Stepwise editing of a nanobody against a LysR-type helix-turn-helix protein

The target was an HTH lysR-type domain-containing protein from Eubacteriales, possibly represented by a single domain: MENNLKVKIRIHLFTNSKCYGPGIQEVLEKVDTFGSLRSAAADMNMAYSKAWKMVKTCEESLGFKLLISSTGGKNGGGAHLTDEARMFMEAYNQYCCEVIAFSEKLLEKKFGFYKNN

The starting binder was a nanobody (VHH): EVQLVESGGGLVQAGESLRLSCAASGSAFSMSYVGWYRQPPGKQREGVAAINFLGTPFYAESVKGRFAISKANAKNTVYLQMNSLRPEDTAVYYCKVLRFGKTYWGQGTQVTVSS

Residues were numbered sequentially along each chain, without an antibody numbering scheme. Nothing was measured experimentally; all structures and effects on binding were computational predictions.

The site was largely helical. One stretch of the target presented acidic Glu29 and Asp32 alongside Lys30, Thr33 and Phe34, and another ran from Arg86 through Glu90 to Cys97. The binder's CDR1 and CDR2 loops spanned both, its framework Tyr37 met target Asp32 and Thr33, and its CDR3 reached target Asp32, Arg86 and Glu90. Each step was made on, and compared with, the best design so far, called the template.

Step 1. G101T replaced a CDR3 glycine whose backbone hydrogen-bonded to target Glu90. By prediction, the edit probably impaired binding severely, and it was discarded. No reliable pose emerged, so crowding of the loop by the β-branched threonine remained a conjecture.

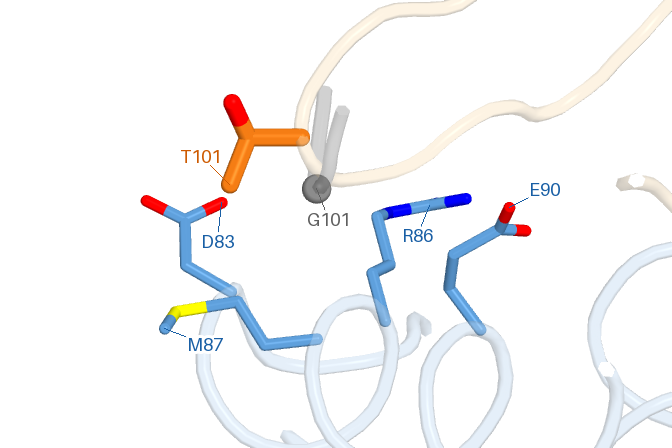
G101T near target Asp83, Arg86, Met87 and Glu90, with the old side chain gray, the new one orange and target residues blue. Dashes in these pictures mark polar contacts in a single prediction; the text counts only contacts that most of the models share.

Step 2. L98N+F100G changed CDR3, where Leu98 lay against target Arg86 and the Phe100 backbone bonded to target Glu90. The pair seemed to help predicted binding and entered the template. Asn98 hydrogen-bonded to target Asp32 and Arg86, Gly100 kept the backbone bond, and binder Tyr33 switched its hydrogen bonding to target Asp32. An amide plausibly suited these charged neighbours better than leucine, although neither edit was isolated.

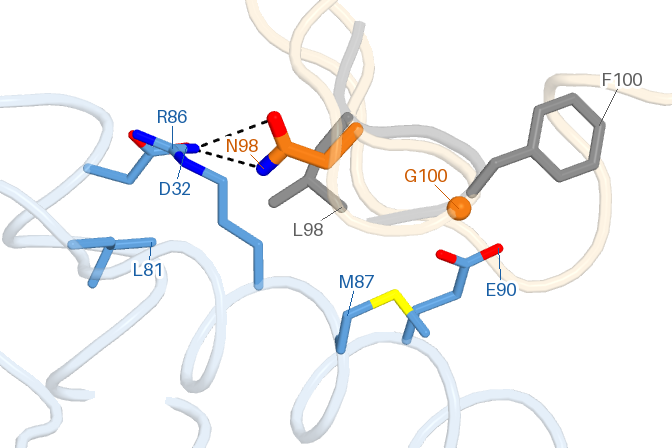
L98N+F100G with target Asp32, Arg86 and Glu90.

Step 3. F53M+R99K altered CDR2 Phe53, which rested on target Asn93, Cys96 and Cys97, and CDR3 Arg99, salt-bridged to target Glu90. Predicted binding dropped, and the template stood. Met53 no longer reached target Cys96, and Lys99 only grazed Glu90. Either the reduced packing or the missing salt bridge could have been responsible.

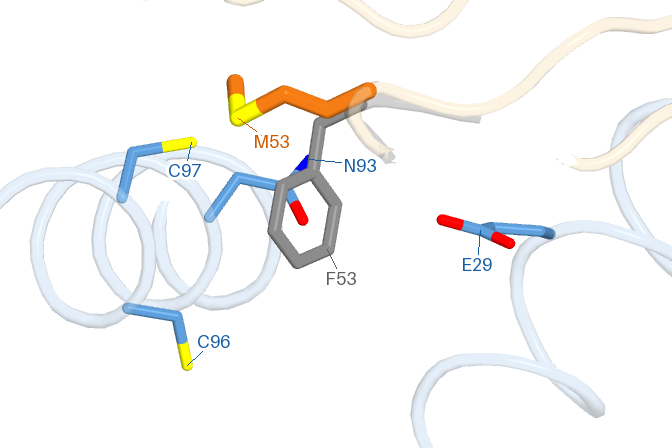
F53M with target Asn93, Cys96 and Cys97.

Step 4. G100F+G101W placed aromatic rings on the CDR3 glycines whose backbones bonded to target Glu90. The edits probably weakened modelled binding greatly and were set aside. The binder could not be placed with confidence. Since the starting design had accommodated Phe100, the tryptophan or the combined bulk was the likelier obstacle.

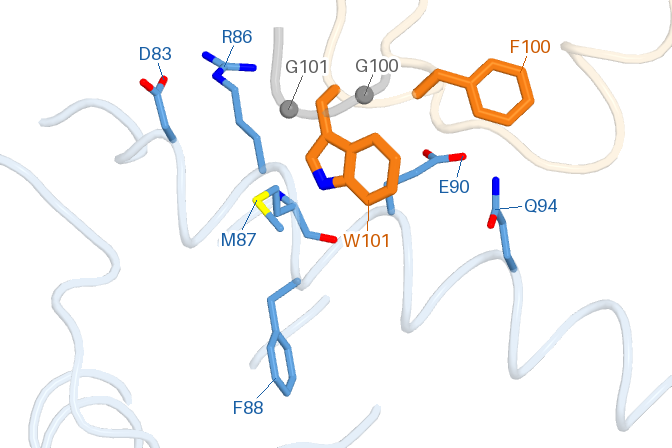
G100F+G101W with target Asp83, Met87, Glu90 and Gln94.

Step 5. F58Y+R99L changed CDR2 Phe58, which covered target Glu29, Lys30, Thr33 and Phe34, and removed the arginine paired with target Glu90. This seemed to hurt predicted binding and was not retained. Tyr58 hydrogen-bonded to target Glu29 but left Thr33 and Phe34, while uncharged Leu99 could form no salt bridge. The two possible costs were not separable here.

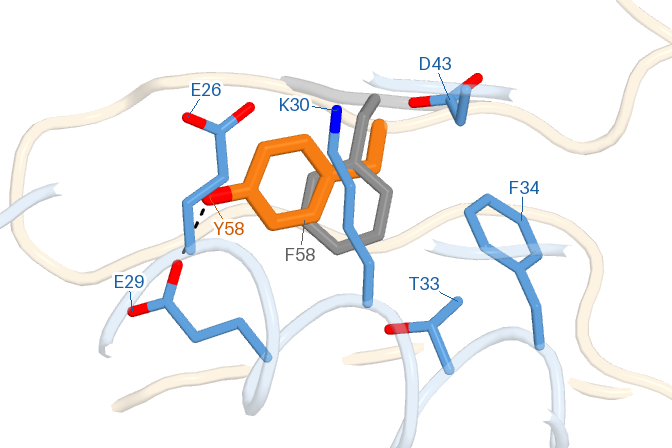
F58Y with target Glu29, Lys30, Thr33 and Phe34.

Step 6. Y33L replaced a CDR1 tyrosine that touched target Glu29, Asp32 and Met89 and hydrogen-bonded to Asp32. Computed binding rose, and the edit joined the template. Leu33 touched only target Glu29, but binder Asn52 now packed against and hydrogen-bonded to that glutamate. The smaller side chain may have let CDR2 settle more favourably, outweighing the lost contacts.

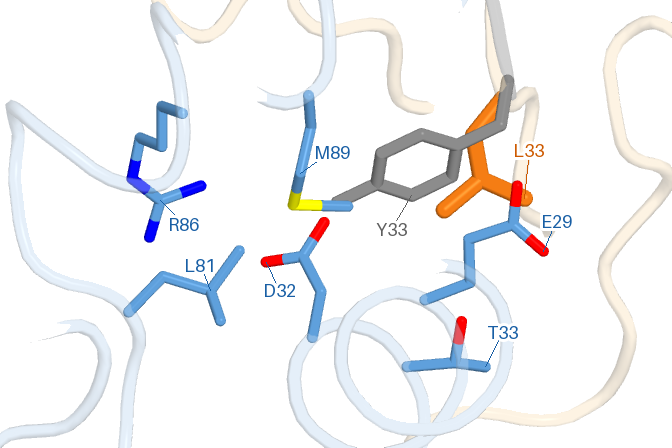
Y33L with target Glu29, Asp32 and Met89.

Step 7. F58H+G101F exchanged the CDR2 ring lying over target Glu29, Lys30, Thr33 and Phe34, and a CDR3 glycine bonded to target Glu90. The pair probably impaired binding, as computed, and was discarded. His58 hydrogen-bonded to target Glu29 and Lys30 but left Thr33; Phe101 traded the backbone bond for contact with target Met87. The new interactions apparently did not repay those lost.

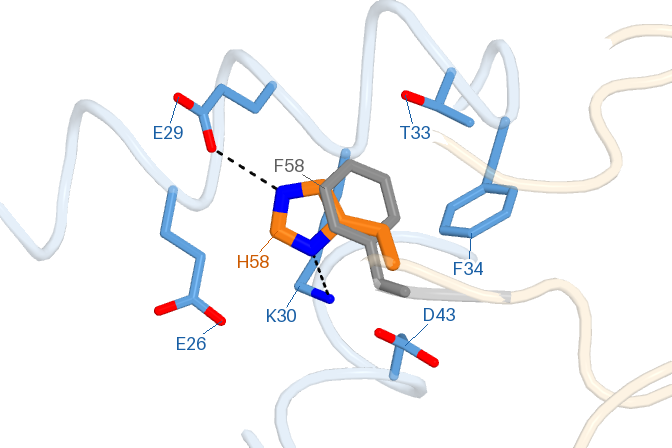
F58H with target Glu29, Lys30, Thr33 and Phe34.

Step 8. F53Y+G101A added a hydroxyl to the CDR2 ring on target Asn93, Cys96 and Cys97, and a methyl to the glycine bonded to target Glu90. Together they seemed to help modelled binding and were carried forward. Tyr53 additionally reached target Gln25 and Tyr92, while Ala101 exchanged its backbone bond for packing against target Asp83 and Met87. Binder Lys96 also no longer sat close to the like-charged target Arg86. Broader packing and less repulsion may both have contributed.

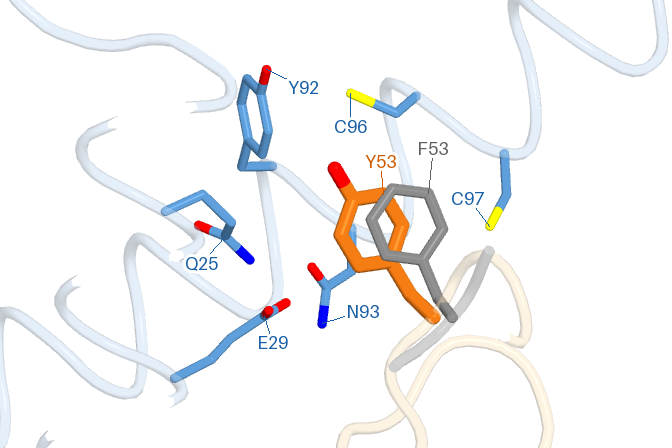
F53Y with target Gln25, Tyr92, Asn93, Cys96 and Cys97.

Step 9. R99L alone replaced the CDR3 arginine, which by now only brushed target Glu90. Predicted binding fell, so arginine stayed. Leu99 was equally marginal, and the contacts did not explain the result. Longer-range attraction to the glutamate may have been lost.

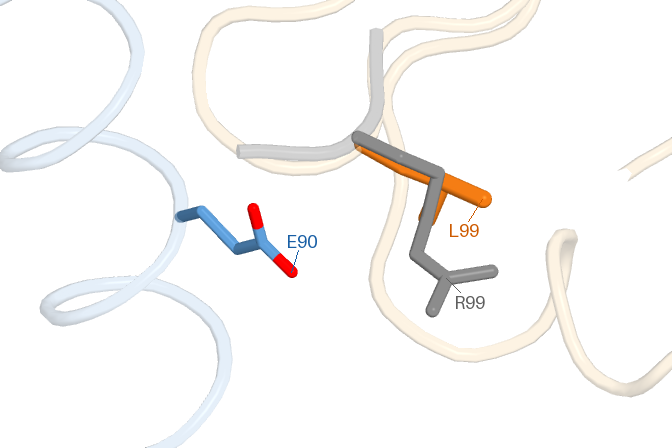
R99L with target Glu90.

Step 10. Y53S+F58K replaced the CDR2 rings lying on the target patches around Asn93 and Lys30, respectively. According to the prediction, this probably damaged binding heavily, and the template was kept. No dependable pose was obtained. A small serine and a flexible, charged lysine presumably could not reproduce the broad aromatic surfaces.

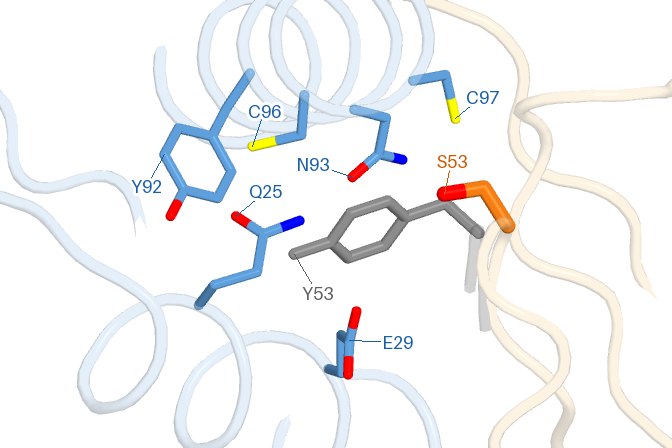
Y53S, laid onto the template's pose, with target Gln25, Tyr92, Asn93 and Cys97.

Step 11. N52G+F58P removed the CDR2 amide bonded to target Glu29 and the ring spanning target Glu29, Lys30, Thr33 and Phe34. The pair seemed to hurt computed binding badly and was dropped. Gly52 scarcely met target Glu29, and Pro58 kept the ring's contacts except that one. Releasing the glutamate was a plausible cause, as was altered backbone geometry.

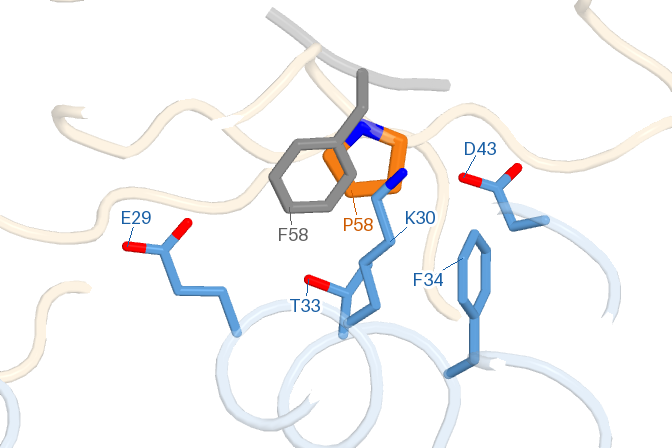
F58P with target Glu29, Lys30, Thr33 and Phe34.

Step 12. L33K+Y59F changed the CDR1 leucine on target Glu29 and a CDR2 tyrosine that skimmed target Phe34 and Asp43. Predicted binding dropped sharply, leaving the template unchanged. Phe59 remained peripheral, while Lys33 gained a salt bridge to target Asp32 and a hydrogen bond to Thr33. However, binder Asn98 lost its bond to target Asp32, and binder Thr103 its bond to target Arg86. The lysine may have disrupted an existing polar network.

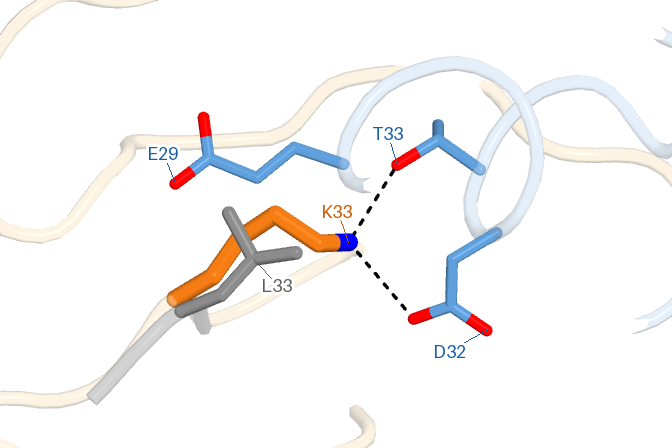
L33K with target Glu29, Asp32 and Thr33.

Step 13. L33V+G100K shortened the leucine on target Glu29 and put a charge on the CDR3 glycine bonded to target Glu90. The edits probably impaired modelled binding severely and were not kept. Both contacts survived, but binder Asn52, Tyr53 and Ala101 lost packing against target Glu29, Gln25 and Asp83, respectively. This suggested a general loosening, attributable to neither edit alone.

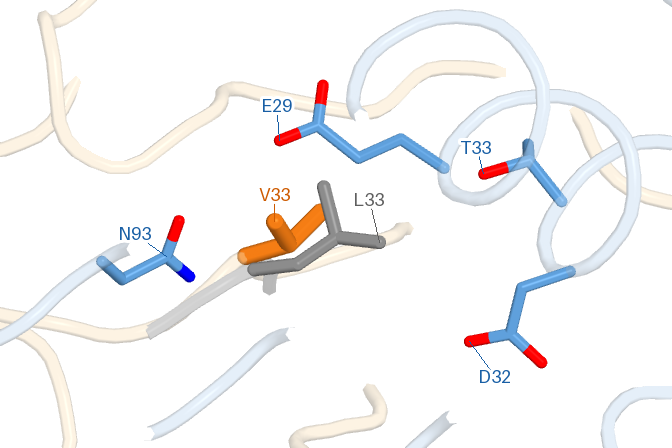
L33V with target Glu29, Asp32 and Thr33.

Step 14. S32W+Y53M enlarged a CDR1 serine that hardly reached target Asn93 and replaced the tyrosine on target Gln25, Tyr92, Asn93, Cys96 and Cys97. The pair seemed not to matter for predicted binding, and the template stood. Trp32 lay against target Arg86, Met89 and Glu90, and Met53 against target Asn93, Gln94 and Cys97, while binder Met31 lost its contacts. Gains and losses may have cancelled.

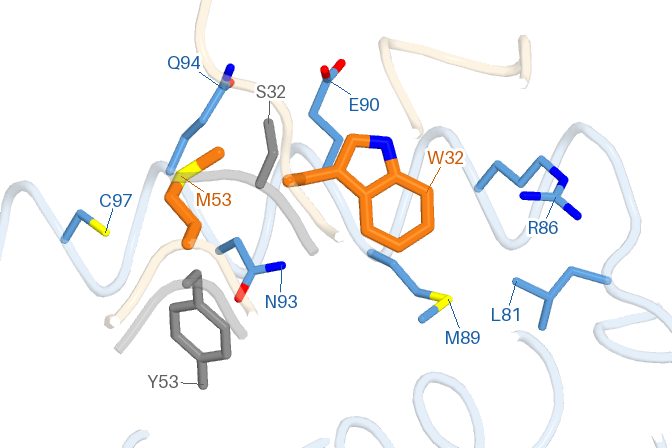
S32W+Y53M with target Arg86, Met89, Glu90, Asn93 and Cys97.

Step 15. F58Y alone added a hydroxyl to the ring over target Glu29, Lys30, Thr33 and Phe34. Computed binding stayed about level, and phenylalanine was retained. Tyr58 again traded packing on target Thr33 and Phe34 for a hydrogen bond to Glu29. This apparently even exchange, together with step 9, pointed to R99L as the likelier liability in step 5.

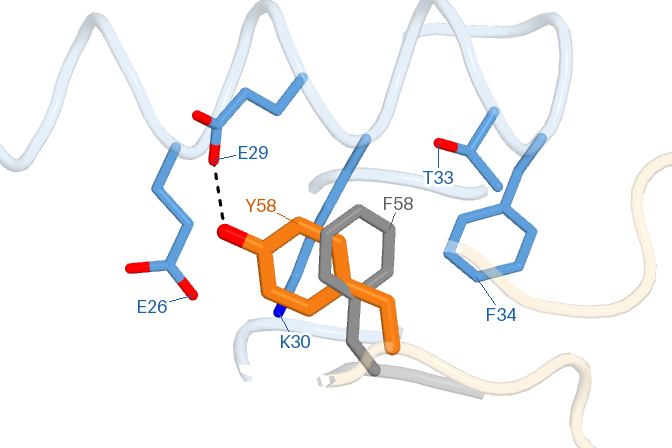
F58Y with target Glu29, Lys30, Thr33 and Phe34.

Step 16. G100I replaced the CDR3 glycine whose backbone bonded to target Glu90. By prediction, it probably weakened binding greatly, and glycine stayed. Ile100 touched the glutamate without that bond, binder Ala101 left target Asp83, and binder Thr103 lost its bond to target Arg86. The branched side chain may have restricted a loop shape that glycine adopted easily.

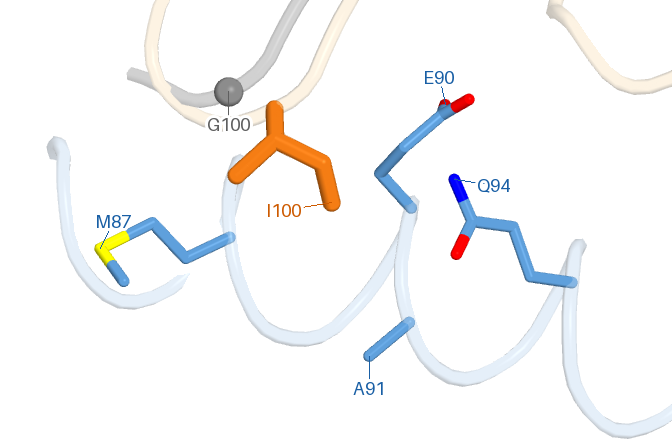
G100I with target Met87, Glu90, Ala91 and Gln94.

Step 17. T56K+F58Y changed a CDR2 threonine with no stable target contact and the ring over target Glu29, Lys30, Thr33 and Phe34. The pair seemed to make little difference to modelled binding and was not adopted. Lys56 formed a salt bridge with target Glu26, and Tyr58 hydrogen-bonded to Glu29. An ion pair at the rim may have gained little over solvation by water.

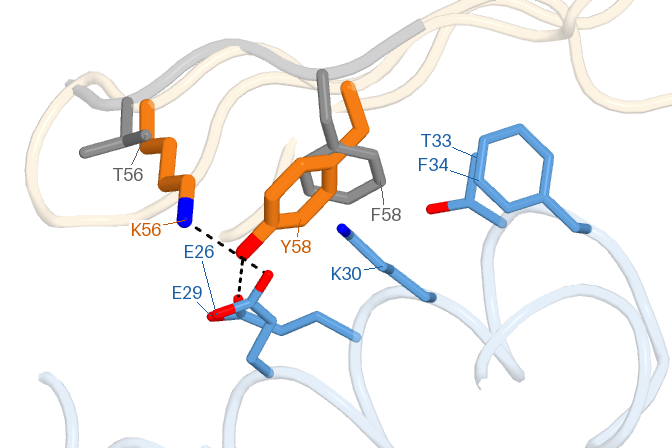
T56K+F58Y with target Glu26, Glu29, Lys30 and Phe34.

Step 18. G100P put a cyclic residue in place of the glycine bonded to target Glu90. Predicted binding fell steeply, and the edit was discarded. Pro100 touched the glutamate but lacked a backbone amide hydrogen to donate. Binder Tyr53 and Ala101 also lost packing, suggesting that the disturbance spread beyond the edited position.

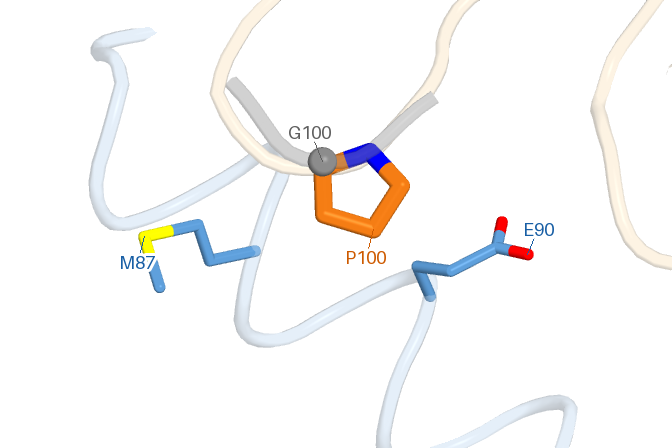
G100P with target Met87 and Glu90.

Step 19. L33F+Y59L replaced the CDR1 leucine on target Glu29 and the CDR2 tyrosine skimming target Phe34 and Asp43. The pair probably impaired computed binding and was set aside. Both positions kept their contacts, but binder Phe58 shifted from target Thr33 to Glu26, and binder Lys96 again approached target Arg86. These indirect changes offered only a tentative explanation.

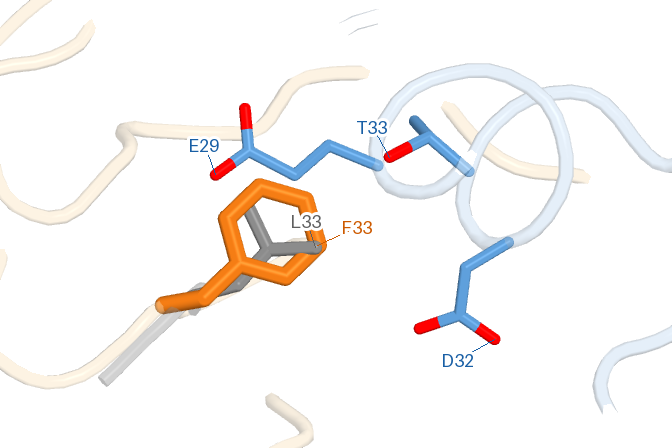
L33F with target Glu29, Asp32 and Thr33.

The best design was the template from step 8, carrying Y33L+F53Y+L98N+F100G+G101A: EVQLVESGGGLVQAGESLRLSCAASGSAFSMSLVGWYRQPPGKQREGVAAINYLGTPFYAESVKGRFAISKANAKNTVYLQMNSLRPEDTAVYYCKVNRGAKTYWGQGTQVTVSS

It was predicted to bind far better than the starting nanobody, with moderate confidence in the modelled interface.

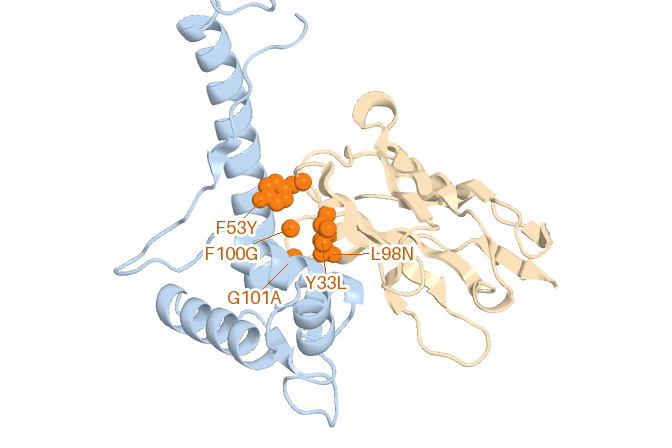
The final complex, with the target pale blue, the binder pale orange and side chains that differ from the start as orange spheres.

Overall, the predictions favoured a binder with aromatic residues in CDR2: Tyr53 against target Gln25, Tyr92, Asn93, Cys96 and Cys97, and phenylalanine or tyrosine at position 58 over target Glu29 and Lys30. Methionine at 53 held level only alongside Trp32. Target Glu29 was best served by the medium-sized, nonpolar Leu33 and the amide of Asn52. Binder Tyr37, Lys96 and Asn98 supplied polar partners for target Asp32, binder Thr103 bonded to target Arg86, and binder Met31 rested on target Gln94 and Cys97. At the CDR3 tip, the predictions favoured Arg99 followed by small residues, with Gly100 offering its backbone to target Glu90 and Ala101 fitting against target Asp83 and Met87.

The predictions disfavoured isoleucine or proline at binder position 100, threonine at 101 and leucine at 99. On the weaker evidence of paired edits, they also disfavoured large rings at 101, removal of the rings at 53 and 58 together, and lysine, valine or phenylalanine at 33. Added hydrogen bonds and salt bridges did not reliably improve predicted binding, particularly when established contacts were lost in exchange.